# Mutating a nanobody against a bacterial PIN domain-containing protein

The starting design was a 120-residue nanobody that had no reliably predicted position on its target, a bacterial PIN domain-containing protein. All structures and binding outcomes described here were computed rather than measured.

Target sequence: MTHSVLLDTSFFIRLLNDEDPLHQNARDYFRYFLESDINIKTSTISIAEYCVGGALNELPLMNIQVLPFNLDHAKRTGEFAKAIFEEKNISREDLKPRAIIPNDSKLFAQADCDKSIAFFVTSDSRSMKTHKMLSKRIKPSFEIIDINIPYDRQFGILDLK

Starting nanobody: EVQLLESGGGEVQPGGSLRLSCAASGFTFSDYAMSWYRQAPGKQREWVSVINSRGYTLYAESVKGRFTISRDNAKNTLYLQMSSLRAEDTAVYYCARNEGGSLFSDGASWGQGTLVTVKP

Modelled complex:
């Protein structure tokens, strides 16, 4: 069975900017996924976020499967958002129709609903905290790869020094 | 409560094989990603491999092709099949339950470790 990863907006920001402090990390992880025959996916939600400041044609979509957000994802998003709000003690009355559902809940729902997605790949420490918070109530089916940790430290020889 | 008990370590010649086991209790084993780490004398603890709750695996580059991680959810047991062992594989090997948030972060629950010695 082929493994898949879901990349978020923070990954693309690092990957596509040579001056970004995490550019090398993002590039090394992207190369690892391609060379390991791991399917690379991203959400239309992440693309929308990227396009606030960037252009669609900058994204390496020839190497990436784009996932639309569907009804199953919407249902799961509600379940995840509710669990996260309960951990933060946010009252249900504050969740009336005008409530803003965080993109993390939507992306986590997409990753959870796609059985091929094993890892959510991000540089965003807030996404990591949210995943930990969610896990206390609803254990997601995927784990996070934190690209703030360099690829060679995580997958290379740590004892070279 | 969370308990992880490694076994199967020992002495082996270069090129030899060992199978490590980790018996898990105190949690729903099938719900968690599980990892192996190792620590050579005087070195920082380094990640070796992970298997997630759906059975998907990743390996450190230094062990890829030589080590195989697996799990038996019916027995609440994590395994590491090591082959083509080298002197640099000598370390205490630790079983770990991954906590939510990050695959490679701190905060994992750890076992006591089992020593693997590869004699030059």
């Amino acid at each position: 069975m082929t493994h898949s990863v879901l990349l978020d907006t923070s990954f693309f920001i690092r990957l596509l900017n040579d001056e970004d402090p995490l550019h090398q990390n993002a590039r090394d992880y992207f190369r690892y996924f391609l060379e390991s025959d791991i399917n690379i996916k991203t959400s239309t939600i992440s693309i929308a976020e990227y396009c606030v400041g960037g252009a669609l044609n900058e994204l390496p979509l020839m190497n990436i499967q784009v996932l639309p957000f569907n009804l199953d994802h919407a249902k799961r998003t509600g379940e995840f958002a509710k669990a996260i709000f309960e951990e933060k003690n946010i009252s249900r009355e504050d969740l009336k129709p005008r409530a803003i559902i965080p993109n993390d809940s939507k992306l986590f729902a997409q990753a959870d609903c796609d059985k091929s997605i094993a890892f959510f790949v991000t540089s965003d420490s807030r996404s990591m905290k949210t995943h930990k918070m969610l896990s206390k109530r609803i254990k997601p089916s995927f784990e996070i790869i934190d690209i703030n940790i360099p690829y060679d430290r995580q997958f290379g020889i740590l004892d070279l020094k | 409560e969370v308990q992880l008990l490694e076994s199967g370590g020992g002495e082996v010649q270069p090129g030899g094989s060992l199978r490590l086991s980790c018996a898990a209790s105190g949690f729903t084993f099938s719900d968690y990603a599980m990892s192996w780490y190792r620590q050579a004398p005087g070195k920082q603890r380094e990640w070796v491999s992970v298997i997630n709750s759906r059975g998907y695996t990743l390996y450190a580059e230094s062990v890829k092709g030589r080590f195989t991680i697996s799990r038996d959810n019916a027995k609440n047991t994590l395994y590491l099949q090591m082959s083509s062992l080298r002197a640099e594989d000598t370390a205490v090997y630790y079983c770990a339950r991954n906590e939510g948030g990050s695959l490679f972060s701190d905060g994992a629950s750890w076992g006591q470790g089992t020593l693997v010695t590869v004699k030059p």

Residues are numbered sequentially along each chain, not by an antibody scheme. Every mutation was made in the binder, within its binding loops CDR1, CDR2 and CDR3. Each mutant was built from and compared with the running best, initially the starting design.

## L103K

With L103K, the modelled complex seemed more loosely bound. The mutation replaced a hydrophobic CDR3 side chain with a flexible, positively charged one. Neither design settled convincingly on the target, so no contact explained the loss.

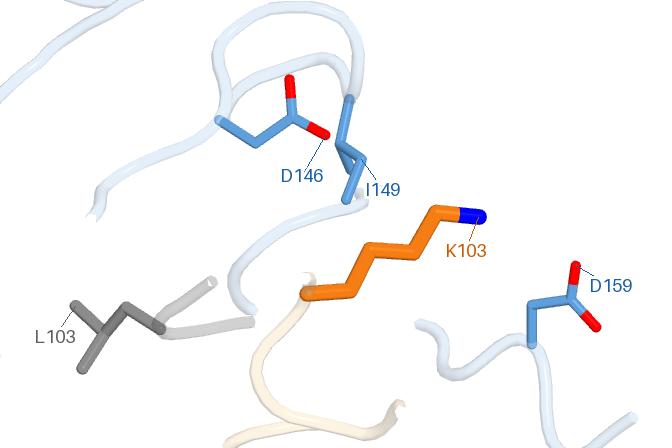
L103K near target D146, I149 and D159, with the old binder laid onto the new pose, the old side chain gray, the new one orange and target residues blue. The close-ups each come from a single predicted structure, whose polar contacts are dashed; the description keeps to bonds found in a majority of the models.

## Y32D, A33N and R54Y

The mutant carrying Y32D, A33N and R54Y lost predicted affinity. CDR1 became more polar, and CDR2 exchanged a positive charge for an aromatic ring. Placement remained uncertain, and the mutations were dropped.

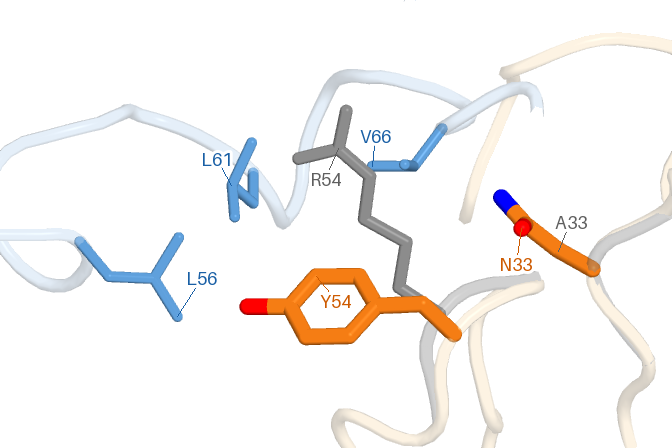
R54Y and A33N with target L56, L61 and V66, the old binder overlaid on the new pose.

## R54T, Y56L and G101W

Given R54T, Y56L and G101W, the binder was predicted to hold the target more loosely. CDR2 lost bulk while CDR3 gained a large ring, but there was still no dependable interface to interpret.

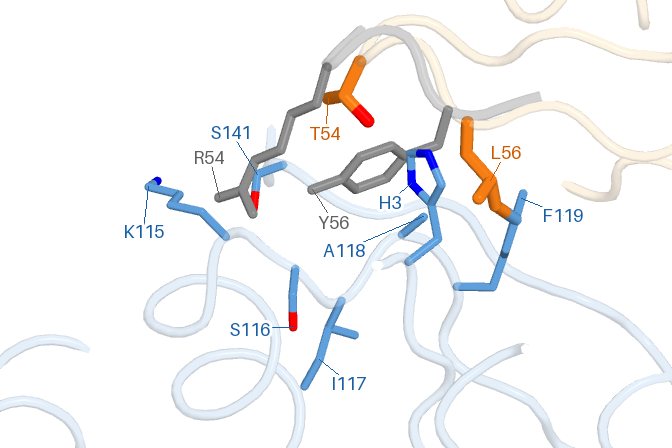
Y56L and R54T with target H3, K115, A118, F119 and S141.

## L58P, G101E and S102R

Under L58P, G101E and S102R, computed binding was worse. Proline restricted the CDR2 backbone, and CDR3 acquired opposite charges side by side. Without trustworthy contacts, the cause stayed open.

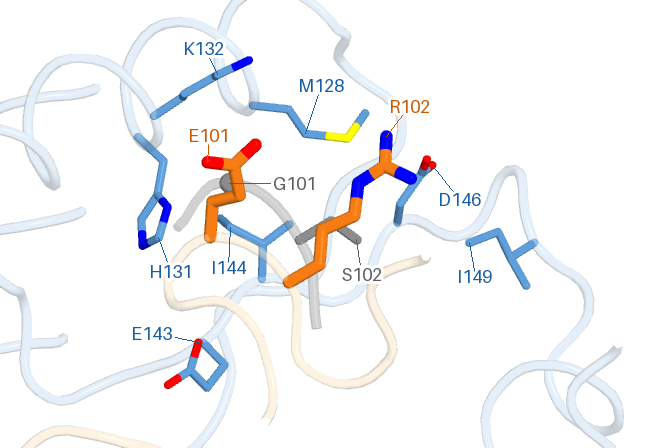
G101E and S102R with target M128, H131, K132, E143 and D146.

## G101K and S102N

With G101K and S102N, the binder ranked below the running best in predicted binding. Longer polar side chains in CDR3 left its position unresolved, and neither mutation was kept.

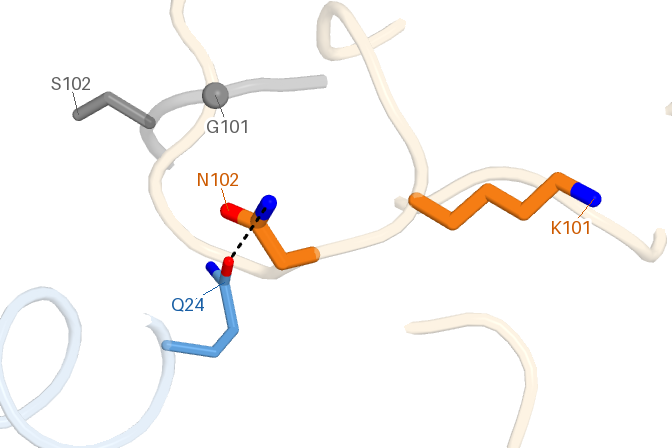
G101K and S102N with target Q24, the old binder superimposed on the new pose.

## L103Y

L103Y was expected to weaken the complex. Like lysine before it, tyrosine at this CDR3 position produced no well-defined binding mode, so the reason could not be traced.

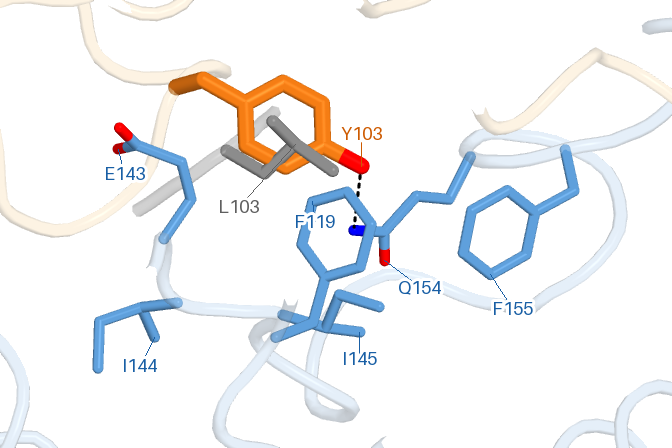
L103Y with target F119, E143, I144, I145, Q154 and F155.

## A33K

With A33K, the predicted complex seemed more loosely bound. A long, charged side chain replaced a methyl group in CDR1, again without reliable contacts. The starting design remained the running best.

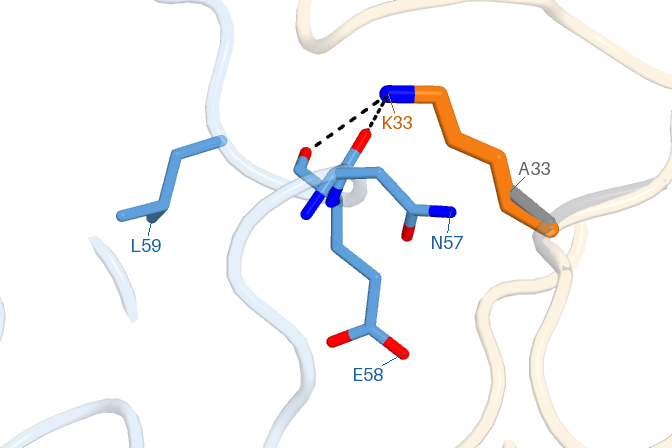
A33K with target N57, E58 and L59, the old binder laid onto the new pose.

## E99D and L103I

The mutant carrying E99D and L103I showed a large gain in predicted affinity and became the running best. The nanobody now had a defined position. In CDR3, I103 rested against target F119, E143 and I145, and its backbone hydrogen-bonded to that of target I144, a strand residue. Binder D99 only grazed target K132 and S135.

Isoleucine branches close to the backbone and favors extended conformations, so it may have suited pairing with a strand better than leucine, lysine or tyrosine. The mutations arrived together, however, and neither could be credited alone.

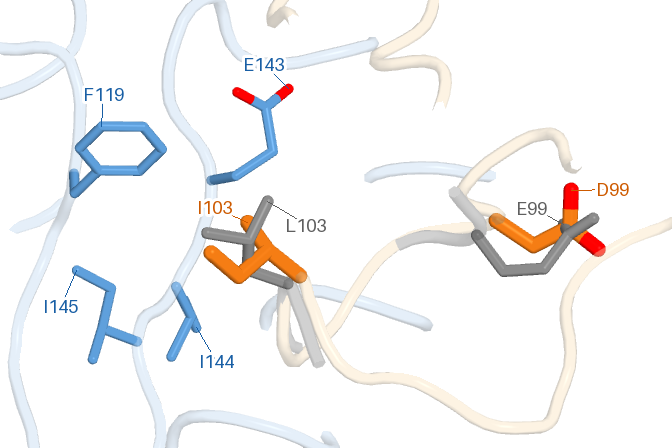
L103I and E99D with target F119, E143, I144 and I145.

## N98R and F104I

With N98R and F104I, this binder was predicted to bind far more loosely. In the running best, CDR3 residue F104 lay against target I145, I149, Q154 and F155, while binder N98 made no lasting contact. The mutant could no longer be placed reliably and was discarded. Removing the ring from a largely hydrophobic patch may have been responsible, or arginine may have disturbed the loop.

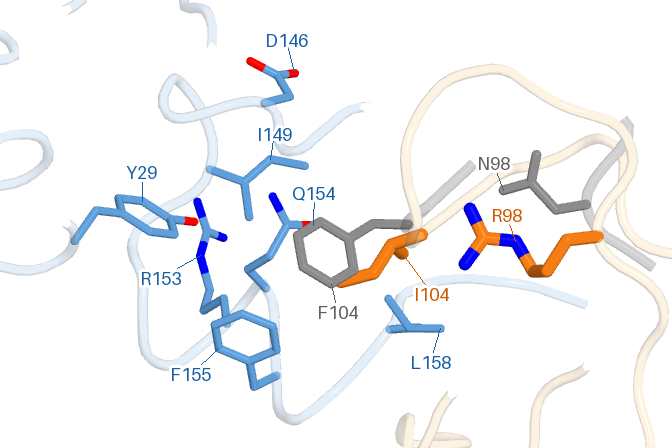
F104I and N98R with target I149, R153, Q154, F155 and L158.

## N52T

Under N52T, predicted binding was better, and the mutation was carried forward. In CDR2, asparagine had merely brushed target A118, S141 and E143, whereas threonine packed against target F119. Its methyl group probably offered that aromatic ring a more suitable surface than the polar amide had. The gain came even though binder I103 lost its packing with target I145.

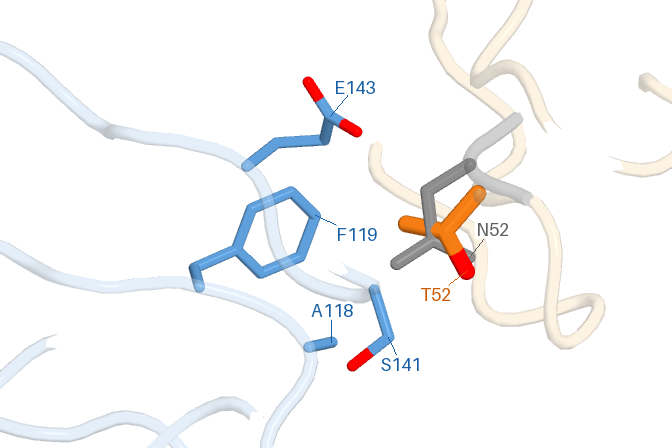
N52T with target A118, F119, S141 and E143.

## Y32F, G100A and S105D

With Y32F, G100A and S105D, the binder ranked far below the running best in predicted binding. Binder position 32, in CDR1, leaned on target K139 with either ring. In CDR3, G100 had lightly touched target H131, K132 and S135, and alanine now packed against K132. Binder S105 had skimmed target L160, while aspartate formed a salt bridge to target K132.

These apparently favorable contacts did not explain the loss. One possibility was that the loop needed glycine's flexibility beside the target helix.

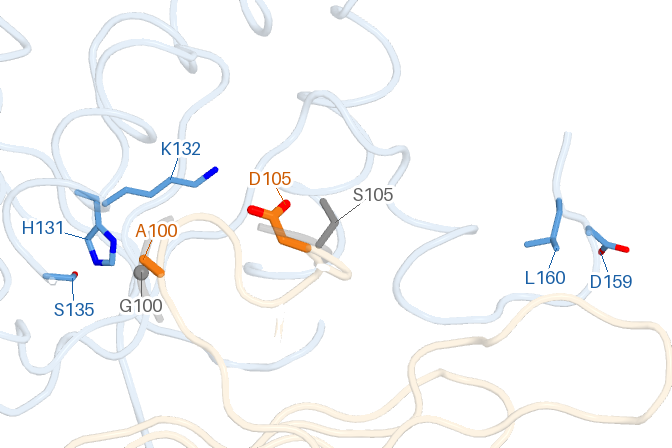
G100A and S105D with target H131, K132, S135, D159 and L160.

## F104R and S105K

F104R and S105K were expected to weaken the complex greatly. Binder F104 had covered target I145, I149 and F155. Arginine instead lay against target Q154 and L158 and hydrogen-bonded to the backbone of target R153 and I157, close to the positive charge of R153. Binder K105 found no stable partner.

New contacts from framework residues Q44, R45 and W110 to target I157 or L158 did not compensate. Lost hydrophobic packing and charge repulsion were plausible causes, although the lysine could have contributed.

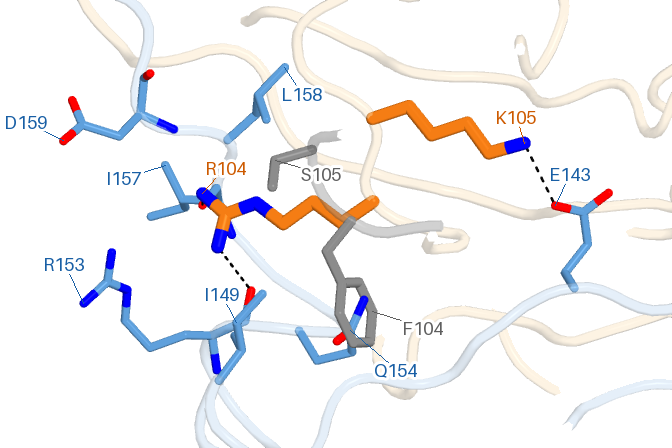
F104R and S105K with target I149, R153, Q154, I157 and L158.

## F104L

With F104L, the modelled complex seemed more loosely bound. Leucine retained target I149 and reached Q154, but gave up I145 and F155. Nearby, binder S102 gained packing with target M128, while binder I103 lost target F119.

This single mutation suggested that hydrophobicity alone was insufficient at position 104. Phenylalanine's broad ring probably spanned the patch better, a reading consistent with the isoleucine and arginine mutants. F104 stayed.

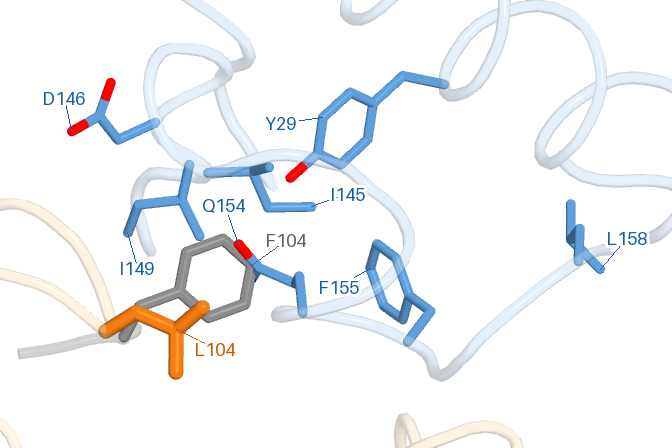
F104L with target I145, I149, Q154 and F155.

## Y56A, S102N and G107Y

The mutant carrying Y56A, S102N and G107Y made a large gain in predicted affinity and became the running best, in a shifted pose. In CDR2, Y56 had contacted target M1, H3, S116 and A118 and hydrogen-bonded to the backbone of target K115. The smaller alanine sat against target H3 and F119.

In CDR3, S102 had made only glancing contact with target M128, I144 and D146. Asparagine packed against target D146 and hydrogen-bonded to its backbone and to target Q154. Binder G107 had brushed target K132, but Y107 had no persistent contact.

Elsewhere, binder T52 gained packing with target E143, while binder S53 and R54 bonded to the backbone of target S141 and A111, respectively. R54 lost its hydrogen bonds to target K115 and S141, and binder V50 left target F119. Less bulk at position 56 may have let CDR2 reseat while asparagine reached new partners, but no mutation was isolated. S102N had also appeared in an earlier losing mutant, so its context probably mattered.

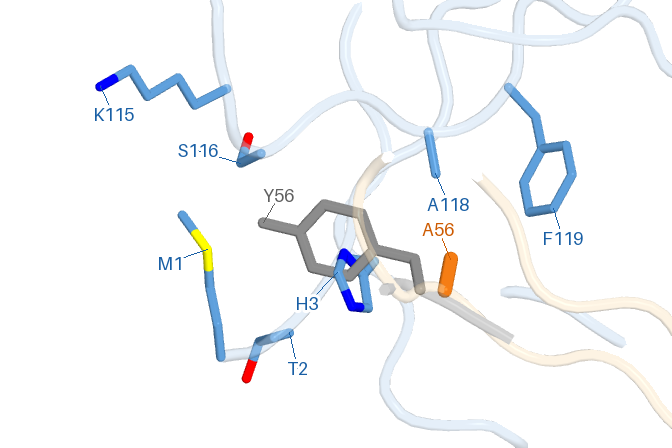
Y56A with target M1, H3, K115, S116, A118 and F119.

## G101P

Given G101P, the binder was predicted to hold the target far more loosely. This CDR3 glycine had hydrogen-bonded through its backbone to target H131. Proline packed against target M128, H131 and I144 and made a backbone hydrogen bond with I144, and binder K64 gained a bond to target S36.

However, binder S53 lost its bond to target S141, and framework E61 lost both its backbone bond with target F155 and its packing with I157. Proline is rigid and lacks a backbone NH, so it may have reshaped the loop at the expense of distant contacts.

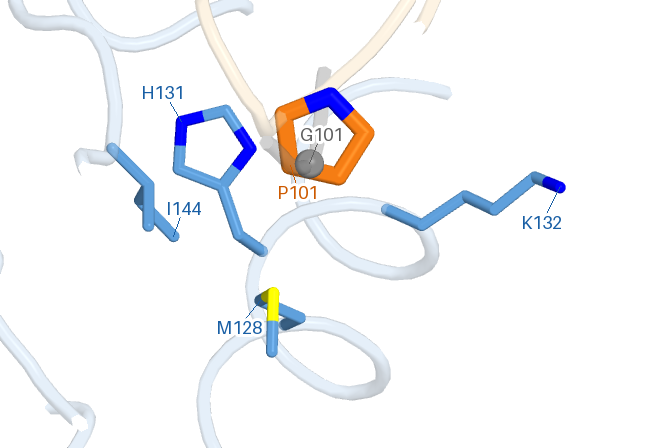
G101P with target M128, H131, K132 and I144.

## T52L, A56P and Y107P

Under T52L, A56P and Y107P, computed binding was far worse. Binder L52 kept target F119 and E143 and added A118, while binder P56 kept target H3 but exchanged F119 for A118. Binder position 107 still lacked a steady partner.

Binder R54 regained a hydrogen bond to target S141, but binder S53 lost its own. Binder E61 and D106 also lost packing with target I157 and K132, respectively. Extra bulk or stiffer loops may have strained the fit, though the individual effects could not be separated.

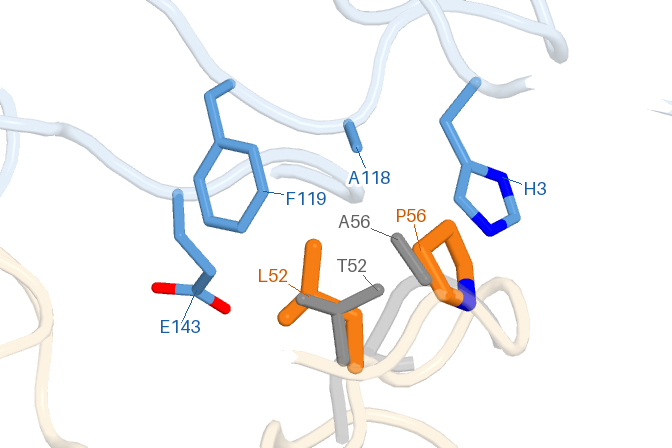
T52L and A56P with target H3, A118, F119 and E143.

## I103H

With I103H, the binder ranked far below the running best in predicted binding. Isoleucine had packed against target F119, E143 and I144 and paired with the I144 backbone. Histidine only grazed target G156, and the nanobody shifted.

Binder T52, S53 and R54 lost their respective contacts with target E143, S141 and A111. New ones, including binder V50 against target F119, did not make up for this. The more polar ring probably could not reproduce isoleucine's fit along the strand.

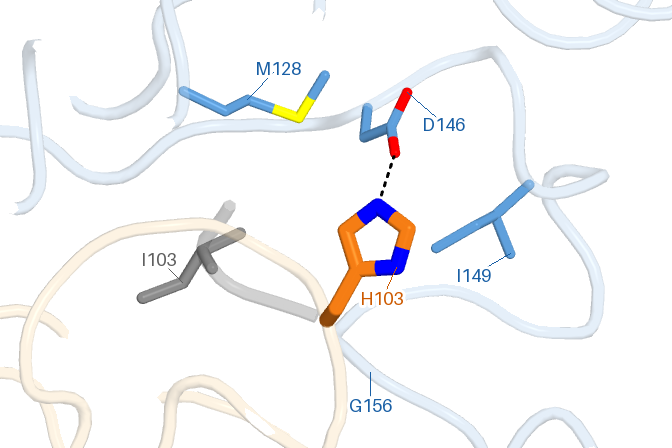
I103H with target M128, D146, I149 and G156, the old binder overlaid on the new pose.

## The final design

The best design carried N52T, Y56A, E99D, S102N, L103I and G107Y. It was predicted to bind far better than the start, with a confidently modelled interface.

Final nanobody: EVQLLESGGGEVQPGGSLRLSCAASGFTFSDYAMSWYRQAPGKQREWVSVITSRGATLYAESVKGRFTISRDNAKNTLYLQMSSLRAEDTAVYYCARNDGGNIFSDYASWGQGTLVTVKP

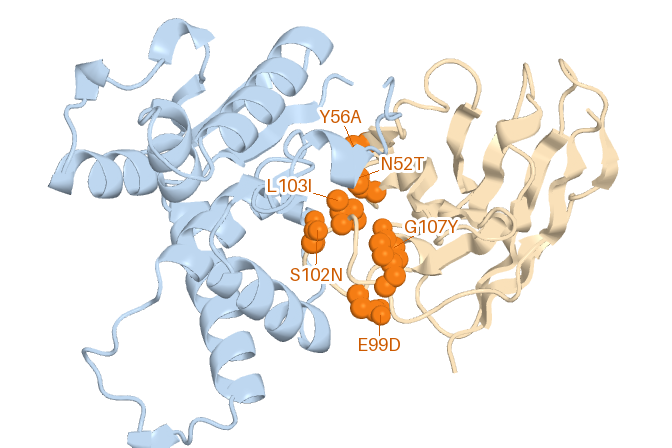
The whole final complex, with the target pale blue, the binder pale orange and side chains that differ from the start as orange spheres.

## What this target wants from a binder

The predictions favored a hydrophobic CDR3 anchor: isoleucine at binder position 103, against target F119 and backbone-paired with target I144, and phenylalanine at 104, against target I145, Q154 and F155. Around it, the best design had flexible G101, hydrogen-bonding N102 and acidic D106, which formed a salt bridge to target K132.

In CDR2, the predictions favored compact side chains beside target F119: threonine at 52 and, less certainly, alanine at 56. Binder S53 and R54 supplied hydrogen bonds to the target backbone. Binder W47, L58 and E61 engaged target F155, although none of these supporting positions was tested alone.

The predictions disfavored replacing I103 or F104 and placing proline at 101. Mutants that added charged residues or other prolines to the loops also fared worse, mostly in combinations. Extra local contacts were a poor guide to predicted binding when the anchor or the surrounding hydrogen bonds were lost.